The target is phosphopantetheine adenylyltransferase from Eubacteriales: MSTVIYPGSFDPVTLGHIDVITRAAQIFDKVIVCILNNSTKKSPLFSQDERANMLNEVIADYPNVVVECYDGLLVDFARMNDVNILIRGLREESDFACEFKMAQGNRSVAMEMETLFMPTDPKYSFVSSSMAKEYASYGMSLHDFVPKTVEKRLYDKLWIKKDSESDISNESISY

The starting design is a 76-residue minibinder: GYVPITLFDDPDGTIRAEVDYDDDVDRGRVIRVISAIIDILERALDRLPDTPENARRRRSLRRAIASLRAKRARLQ

Co-folded model of the target and the binder:
């Protein structure tokens, strides 16, 4: 009955996203984590299937959480599911301004849609998919940003080896 | 206008809701949104076992519901 949609790119899912999902799972009867297809100029790092797989791994212990991919307007997805409330995570005050603009945009298309903001644990205030991707490109540990399985996927996707293995890869290429 | 609601779920288990809306927002809409959040929190409270481990969270849920009911009453 109390079903909510948590929309996002999740490219990749982070500890901040998981914090919101796990808190929402304790409050709502059902949480739909909705991977939106961003068909704009920028391609996501991971395909929708890859992002769904990572999400399904992290929500495995939460029977009231489901992952859905959708290639249309968020408001249409919400109507199809008879859901009028979206949730968005907040890391800090600057995120609020950005999320506020997004909520205003969603409402301008469907007046019945409302956004519920859920601040994350302050320890994730600097966690984002963008920061995780950036740090991964420098070969840095992502322990504070993403689950271990996601970290491995980031290194594999970016063709970056862990610090202990990077020299071996370079020697192989120099042949 | 729209009705942004922030649901704070703090690490110590304390939950609270804040409602912020523009003066030009339809009162009926604000009442409906507040009522939906009350229903959500009441269901969450009903699912939360009445144990010592949950006592702080149960108290905070009851406070949040009461606060929202008071806000709704002031709009009617």
């Amino acid at each position: 009955m109390s079903t909510v949609i948590y929309p996002g790119s999740f490219d990749p899912v982070t500890l901040g996203h998981i914090d919101v999902i796990t808190r929402a799972a304790q409050i709502f009867d059902k949480v739909i984590v909705c991977i939106l297809n961003n068909s704009t100029k920028k391609s996501p790092l991971f395909s929708q299937d890859e992002r769904a797989n990572m999400l399904n791994e992290v929500i495995a212990d939460y029977p009231n959480v489901v992952v859905e991919c959708y290639d249309g307007l968020l408001v249409d997805f919400a109507r199809m599911n008879d859901v009028n409330i979206l949730i968005r995570g907040l890391r800090e005050e600057s995120d609020f301004a950005c999320e506020f603009k997004m909520a205003q945009g969603n409402r301008s298309v469907a007046m019945e849609m409302e956004t519920l903001f859920m601040p994350t644990d302050p320890k994730y205030s600097f966690v984002s998919s963008s920061m995780a991707k950036e740090y991964a490109s420098y070969g840095m540990s992502l322990h504070d940003f993403v689950p271990k399985t996601v970290e491995k996927r980031l290194y594999d996707k970016l063709w970056i080896k862990k610090d202990s293995e990077s020299d071996i890869s370079n020697e192989s290429i120099s042949y | 206008g729209y009705v942004p609601i922030t649901l704070f779920d703090d690490p110590d288990g304390t939950i609270r809701a804040e409602v912020d809306y523009d003066d030009d927002v339809d009162r009926g809409r604000v009442i409906r949104v507040i009522s939906a959040i009350i229903d959500i929190l009441e269901r969450a409270l009903d699912r939360l076992p009445d144990t010592p481990e949950n006592a702080r969270r149960r108290r905070s849920l009851r406070r949040a519901i009461a606060s929202l009911r008071a806000k709704r009453a002031r709009l009617q």

All structures here are predicted, and every statement about binding is computed from them rather than measured.

## Mutant 1: I40->E

I40, on the binder's first helix, rests against the target's S2 and F28, and the edit makes it a glutamate. Next to the starting design, this mutant is predicted to bind far worse. No reliable bound arrangement emerges. The likely trouble is a carboxylate, which needs water or a polar partner, facing the ring of F28. The starting sequence remains the working design.

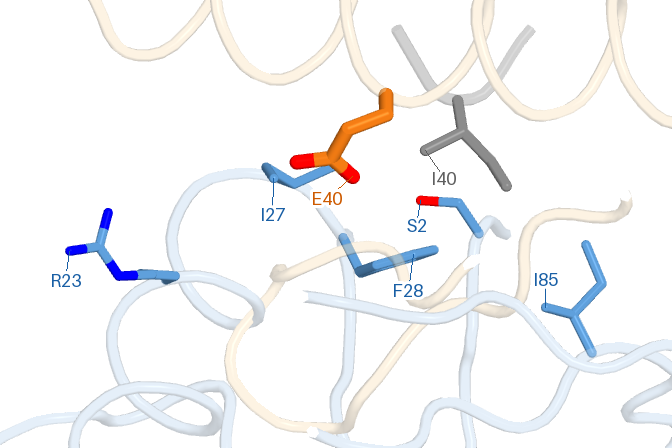
I40->E laid onto the earlier pose near S2, I27 and F28, with the old side chain gray, the new one orange and target residues blue. In every panel, a dashed line is a polar contact in that particular model; the text goes by what most predictions agree on, which may be fewer bonds.

## Mutant 2: R29->K and R57->Q

The binder's R29, on the first helix, forms a salt bridge with the target's E114 and lies against its like-charged R107. R57, on the second helix, only brushes the target's Q26 and I27. Together, R29->K and R57->Q seem to diminish predicted affinity greatly, and the complex is too uncertain to read. Lysine keeps the charge but lacks the flat guanidinium that can stack on another arginine. That may matter, though either edit could be responsible.

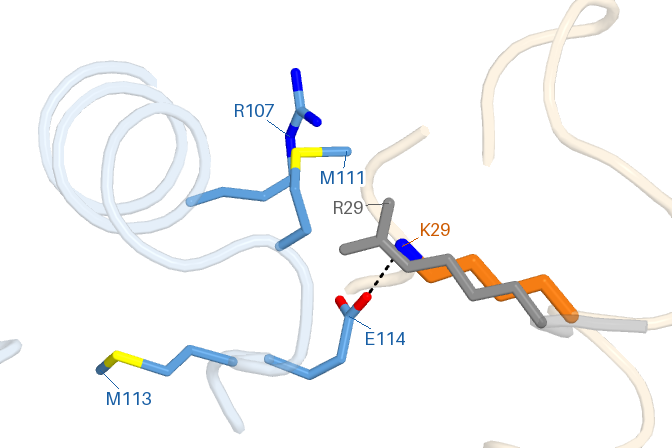
R29->K with the target's R107 and E114.

## Mutant 3: I40->V and R43->V

Both edits fall on the binder's first helix, where I40 touches the target's S2 and F28, and R43 pairs with its D29. The prediction flags this mutant as probably much looser than the working design, with no dependable placement on the target. A shorter side chain at 40, a lost salt bridge and two valines in a helix are all plausible costs, and we cannot separate them.

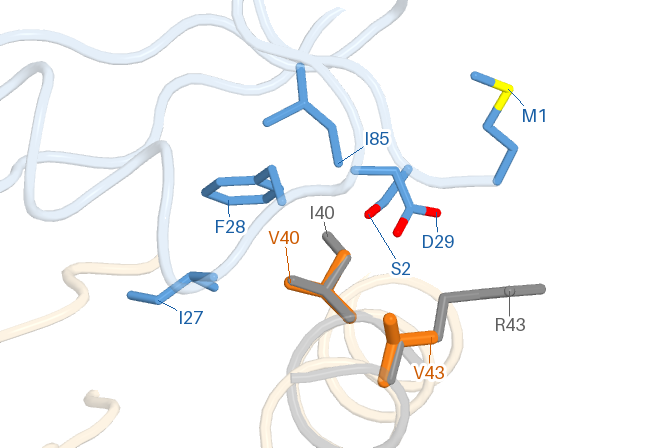
I40->V and R43->V near the target's S2, F28 and D29.

## Mutant 4: A36->M

A36, also on the binder's first helix, hardly reaches the target's I85. Next to the working design, the A36->M mutant is predicted to bind far better. The methionine settles against I85 and E114 on the target's strands, while the binder's R32 comes close to the target's like-charged R107. A long, flexible, nonpolar side chain presumably fills space that alanine leaves empty. This becomes the working design.

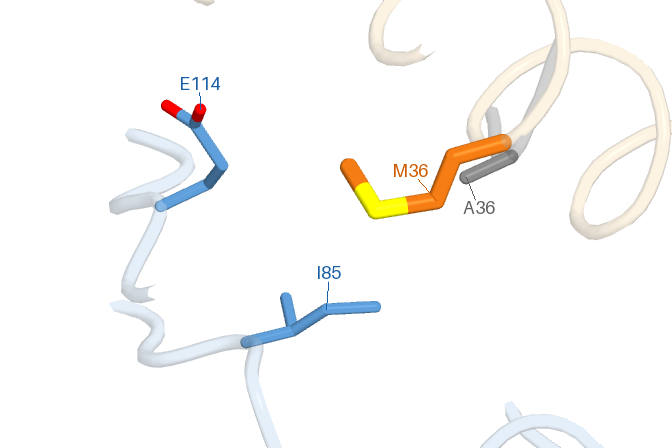
A36->M with the target's I85 and E114.

## Mutant 5: I15->S

I15 sits on the binder's second strand and leans on the target's I27. I15->S seems to diminish modelled affinity sharply, leaving no trustworthy picture of the complex. A small polar residue may simply be a poor fit among nonpolar neighbors, and the damage could be to the binder's own fold as much as to the interface.

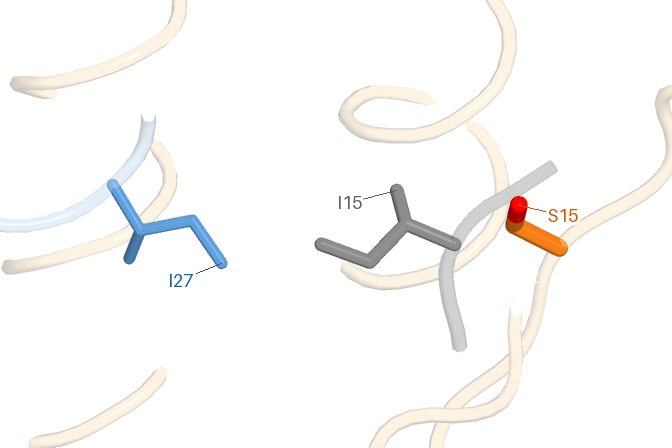
I15->S beside the target's I27.

## Mutant 6: L7->V

L7 lies on the binder's first strand, which pairs backbone to backbone with the target's F117. In the working design its side chain touches the target's I27 and M118. L7->V is flagged as probably much looser in the prediction. The strand pairing survives, but valine contacts the target's L116 instead, and the binder's R32 moves away from R107. Valine suits strands well, so I suspect it is too short to fill this space.

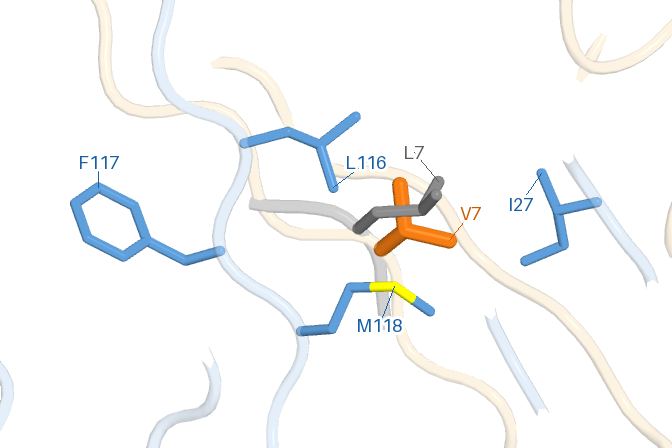
L7->V among the target's I27, L116, F117 and M118.

## Mutant 7: L7->Y

The same binder leucine, between the target's I27 and M118, now becomes tyrosine. Against the working design, this mutant is expected to bind far worse. Y7 keeps those contacts and the pairing with F117, and adds the target's L116. Elsewhere the binder's R57 gains a hydrogen bond to the target's Q26, while I15 leaves I27 and R32 leaves R107. The contacts alone do not explain so large a loss, but a rigid ring may fit awkwardly where leucine sits comfortably.

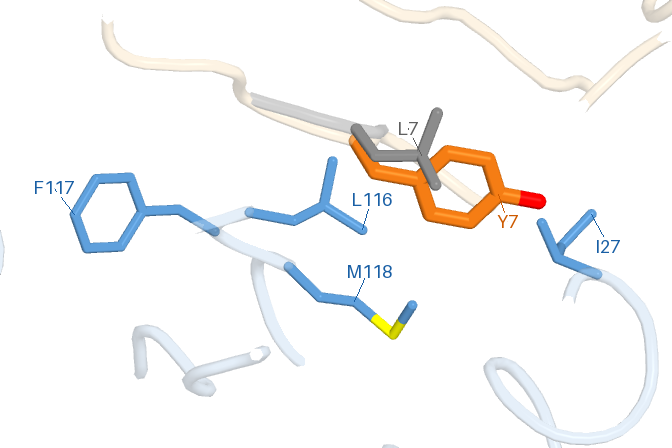
L7->Y among the target's I27, L116, F117 and M118.

## Mutant 8: L7->W and R43->N

Here tryptophan replaces the binder's L7 beside the target's I27 and M118, and asparagine replaces R43, a partner of the target's D29. The pair seems to diminish predicted affinity greatly, and no convincing complex forms. Excess bulk at 7 would agree with the tyrosine result, but asparagine also gives up a salt bridge, so neither edit can be singled out.

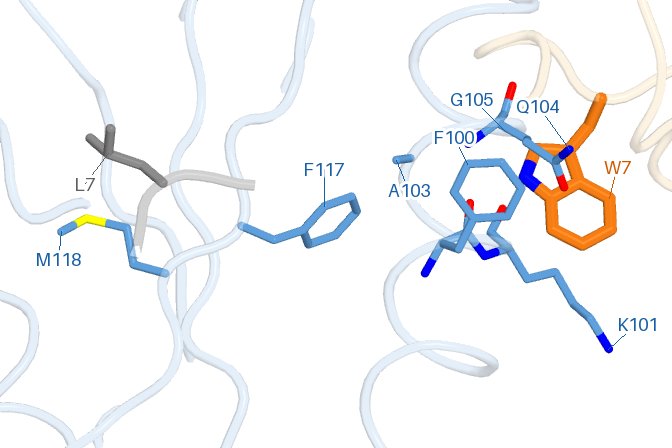
L7->W laid onto the earlier pose, with the target's F100, Q104, F117 and M118.

## Mutant 9: V3->L

V3, in the binder's N-terminal loop, has no consistent contact with the target. The prediction flags V3->L as probably tighter than the working design. Leucine just grazes the target's F100, and the binder's R32 no longer sits near the target's R107. Extra nonpolar reach or less charge repulsion might help, though the evidence for either is thin. L3 joins M36 in the working design.

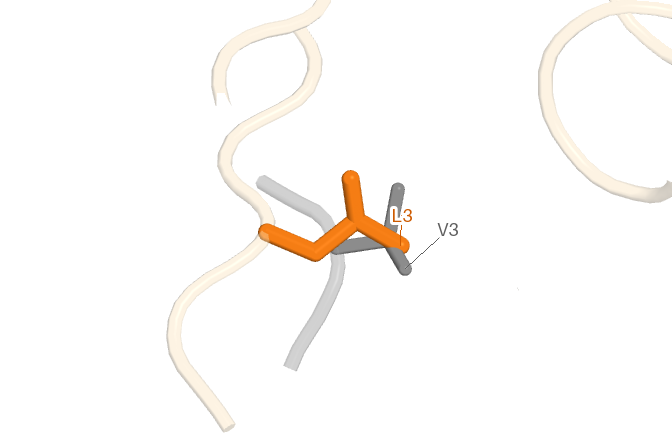
V3->L, with no target residue close enough to be drawn.

## Mutant 10: D24->P

D24 is in a binder loop and makes no lasting contact with the target. Next to the working design, the D24->P mutant is predicted to bind worse. Proline stays off the target too, yet the binder's M36 loses E114 and its L7 picks up I27 and M118. The effect is probably indirect, with a stiffer loop shifting how the helix and strands are presented.

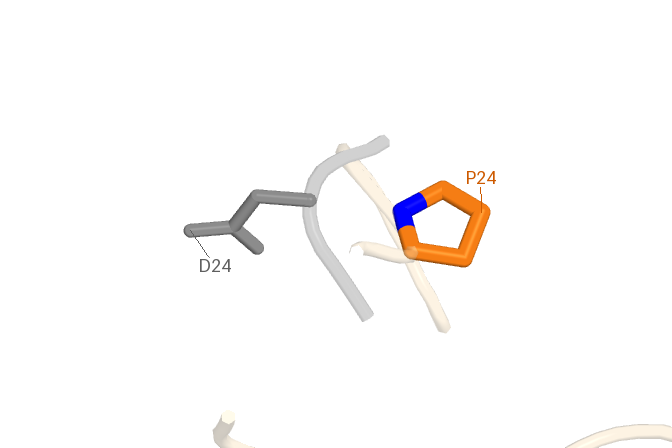
D24->P with the old binder laid onto the new pose and no target residue near enough to be drawn.

## Mutant 11: I15->V and R29->E

The binder's I15 touches the target's I27, and its R29 lies against R107 while pairing with E114. I15->V with R29->E seems to diminish computed affinity severely. V15 loses steady contact, and E29 puts a negative charge beside E114. The binder's D9 loses its salt bridge to the target's R23, and both D9 and L7 now touch I27, with L7 also reaching M118. The charge reversal is the natural suspect, although this mutant alone cannot establish that.

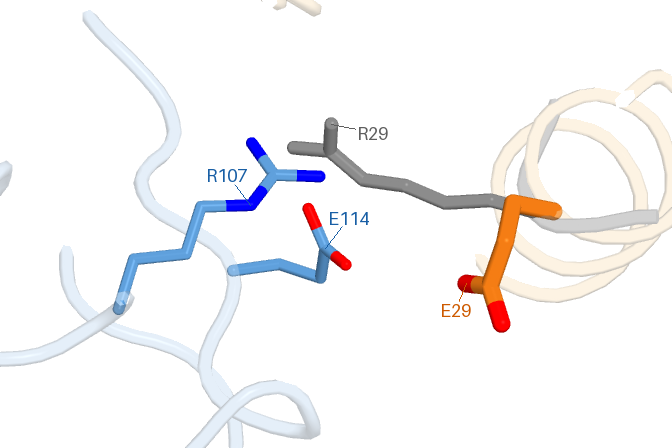
R29->E with the target's R107 and E114.

## Mutant 12: I15->V

This time the only edit is to the binder's I15, the neighbor of the target's I27. I15->V is flagged as probably indistinguishable from the working design in predicted binding, and is not carried forward. Again valine loses I27, and the binder's D9 trades its R23 salt bridge for contact with I27. Those changes are evidently tolerable, which points to R29->E in the previous mutant. It also suggests that serine's problem at 15 is the loss of a nonpolar, strand-friendly side chain.

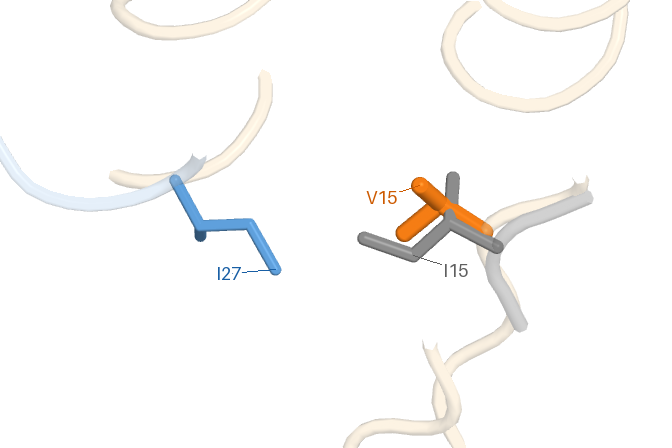
I15->V beside the target's I27.

## Mutant 13: D9->P and V33->I

D9, on the binder's first strand, meets the target's R23 through a backbone hydrogen bond, side-chain contact and a salt bridge. V33, on the first helix, touches the target's E114. Next to the working design, the mutant with D9->P and V33->I is predicted to bind far worse, and its position on the target is unresolved. Proline removes the charge and could distort the strand, but the added bulk at 33 may contribute as well.

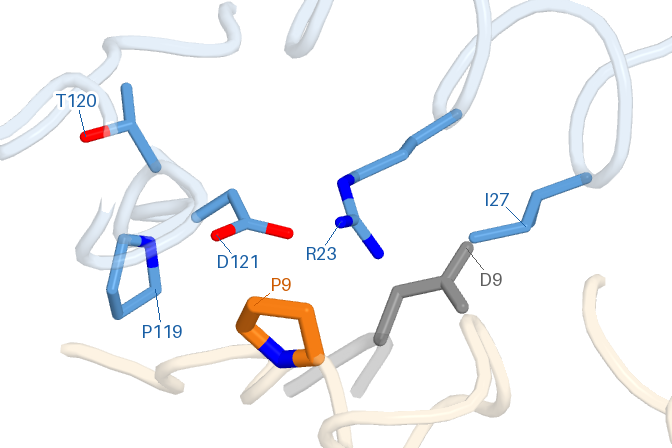
D9->P near the target's R23, I27 and P119.

## Mutant 14: V33->L

The binder's V33, resting on the target's E114, is lengthened to leucine. V33->L seems to diminish predicted affinity. L33 still touches E114, but the binder's M36 no longer does, D9 loses its salt bridge to R23, and L7 gains I27 and M118. These shifts give no clear explanation, though a larger side chain may nudge the helix out of its preferred position.

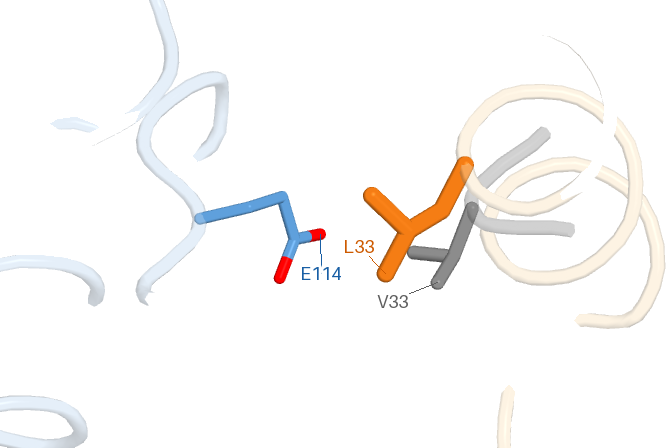
V33->L against the target's E114.

## Mutant 15: P4->H and V33->R

P4, in the binder's N-terminal loop, nestles against the target's F96 and F100, while V33 touches its E114. The prediction flags P4->H with V33->R as probably much looser than the working design. Histidine leaves both phenylalanines and only skims the target's F117. R33 forms a salt bridge with E114, but the binder's R29 loses both E114 and R107. The new ion pair thus appears to displace an existing one, and we cannot say how much each edit costs.

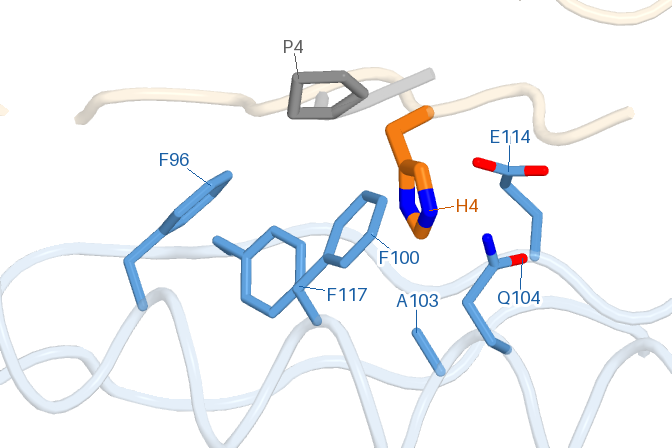
P4->H near the target's F96, F100 and F117.

## Mutant 16: L61->Y

L61, on the binder's second helix, has no regular contact with the target. Next to the working design, the L61->Y mutant is predicted to bind about equally well. Tyrosine lightly touches the target's Q26 and I27, the binder's R47 gains a hydrogen bond to the Q26 backbone, and L7 reaches M118. These additions seem too marginal to matter, and the working design stays as it is.

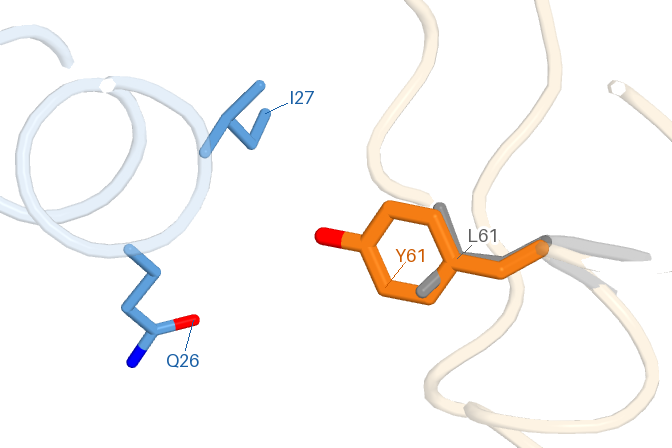
L61->Y near the target's Q26 and I27.

## Mutant 17: L41->F and L61->Y

The same tyrosine is now combined with phenylalanine at 41 on the binder's first helix. Neither original leucine contacts the target steadily. The pair seems to enhance predicted affinity. F41 lies against the target's I27, and Y61 again skims Q26 and I27. The binder's R47 gains hydrogen bonds to the backbone of Q26 and F28, and L7 touches L116, while the D9 salt bridge to R23 and the M36 contact with E114 disappear.

Since L61->Y alone is neutral, the gain probably comes from F41 covering I27, perhaps with help from the tyrosine. Both edits enter the working design.

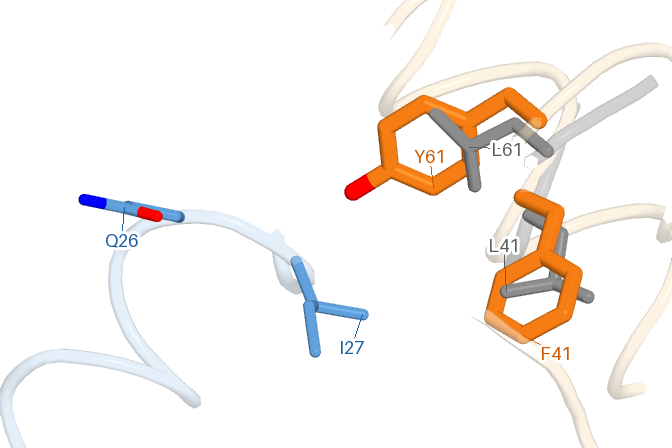
L41->F and L61->Y with the target's Q26 and I27.

## Mutant 18: D9->E

The binder's D9 now lies against the target's R23 and hydrogen bonds to it through the backbone, without a salt bridge. D9->E is flagged as probably looser in the prediction, so aspartate stays. Glutamate keeps the backbone bond but loses the side-chain contact, and the binder's L7 gains M118. With charge unchanged, the shorter side chain presumably just fits R23 better.

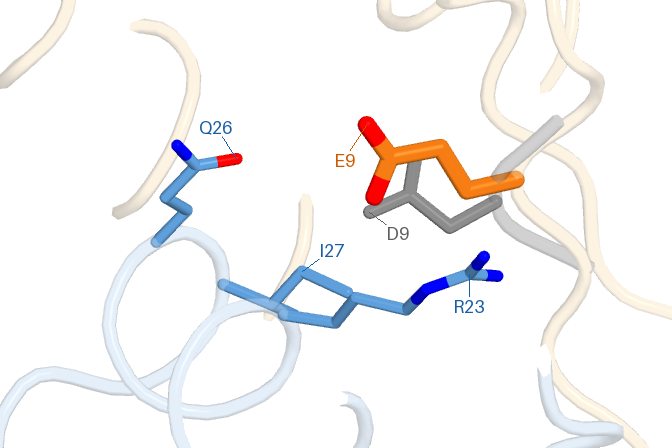
D9->E near the target's R23, Q26 and I27.

## The final design

The best design overall is mutant 17, which carries V3->L, A36->M, L41->F and L61->Y. It is predicted to bind far better than the starting design, with a confidently modelled interface.

Its sequence is: GYLPITLFDDPDGTIRAEVDYDDDVDRGRVIRVISMIIDIFERALDRLPDTPENARRRRSYRRAIASLRAKRARLQ

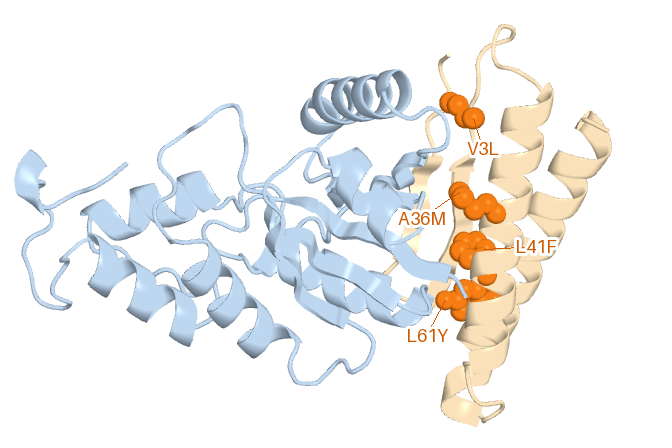
The final complex, with the target pale blue, the binder pale orange and the side chains that differ from the start as orange spheres.

The predictions favor a binder that pairs a strand with the target's F117, here through I5 and L7, and covers the nonpolar surface alongside. Leucine is preferred at binder position 7, against the target's F28 and L116, over both valine and tyrosine. The binder's I15, I40, F41 and A44 surround the target's I27. Position 15 accepts isoleucine or valine, and an aromatic ring appears useful at 41. A long nonpolar side chain at 36, reaching the target's I85, gives the largest predicted gain. In the binder's N-terminal loop, P4 meets the target's F96 and F100, and leucine is favored over valine at 3.

Among the polar contacts, the models favor arginine at binder position 29 beside the target's E114, and aspartate at 9 against its R23, although that salt bridge is dispensable. The binder's R47 engages D29 and the backbone from Q26 to F28, but is never varied. The predictions argue against acidic residues at binder positions 29 and 40, serine at 15, proline at 24, and enlarging the valine at 33.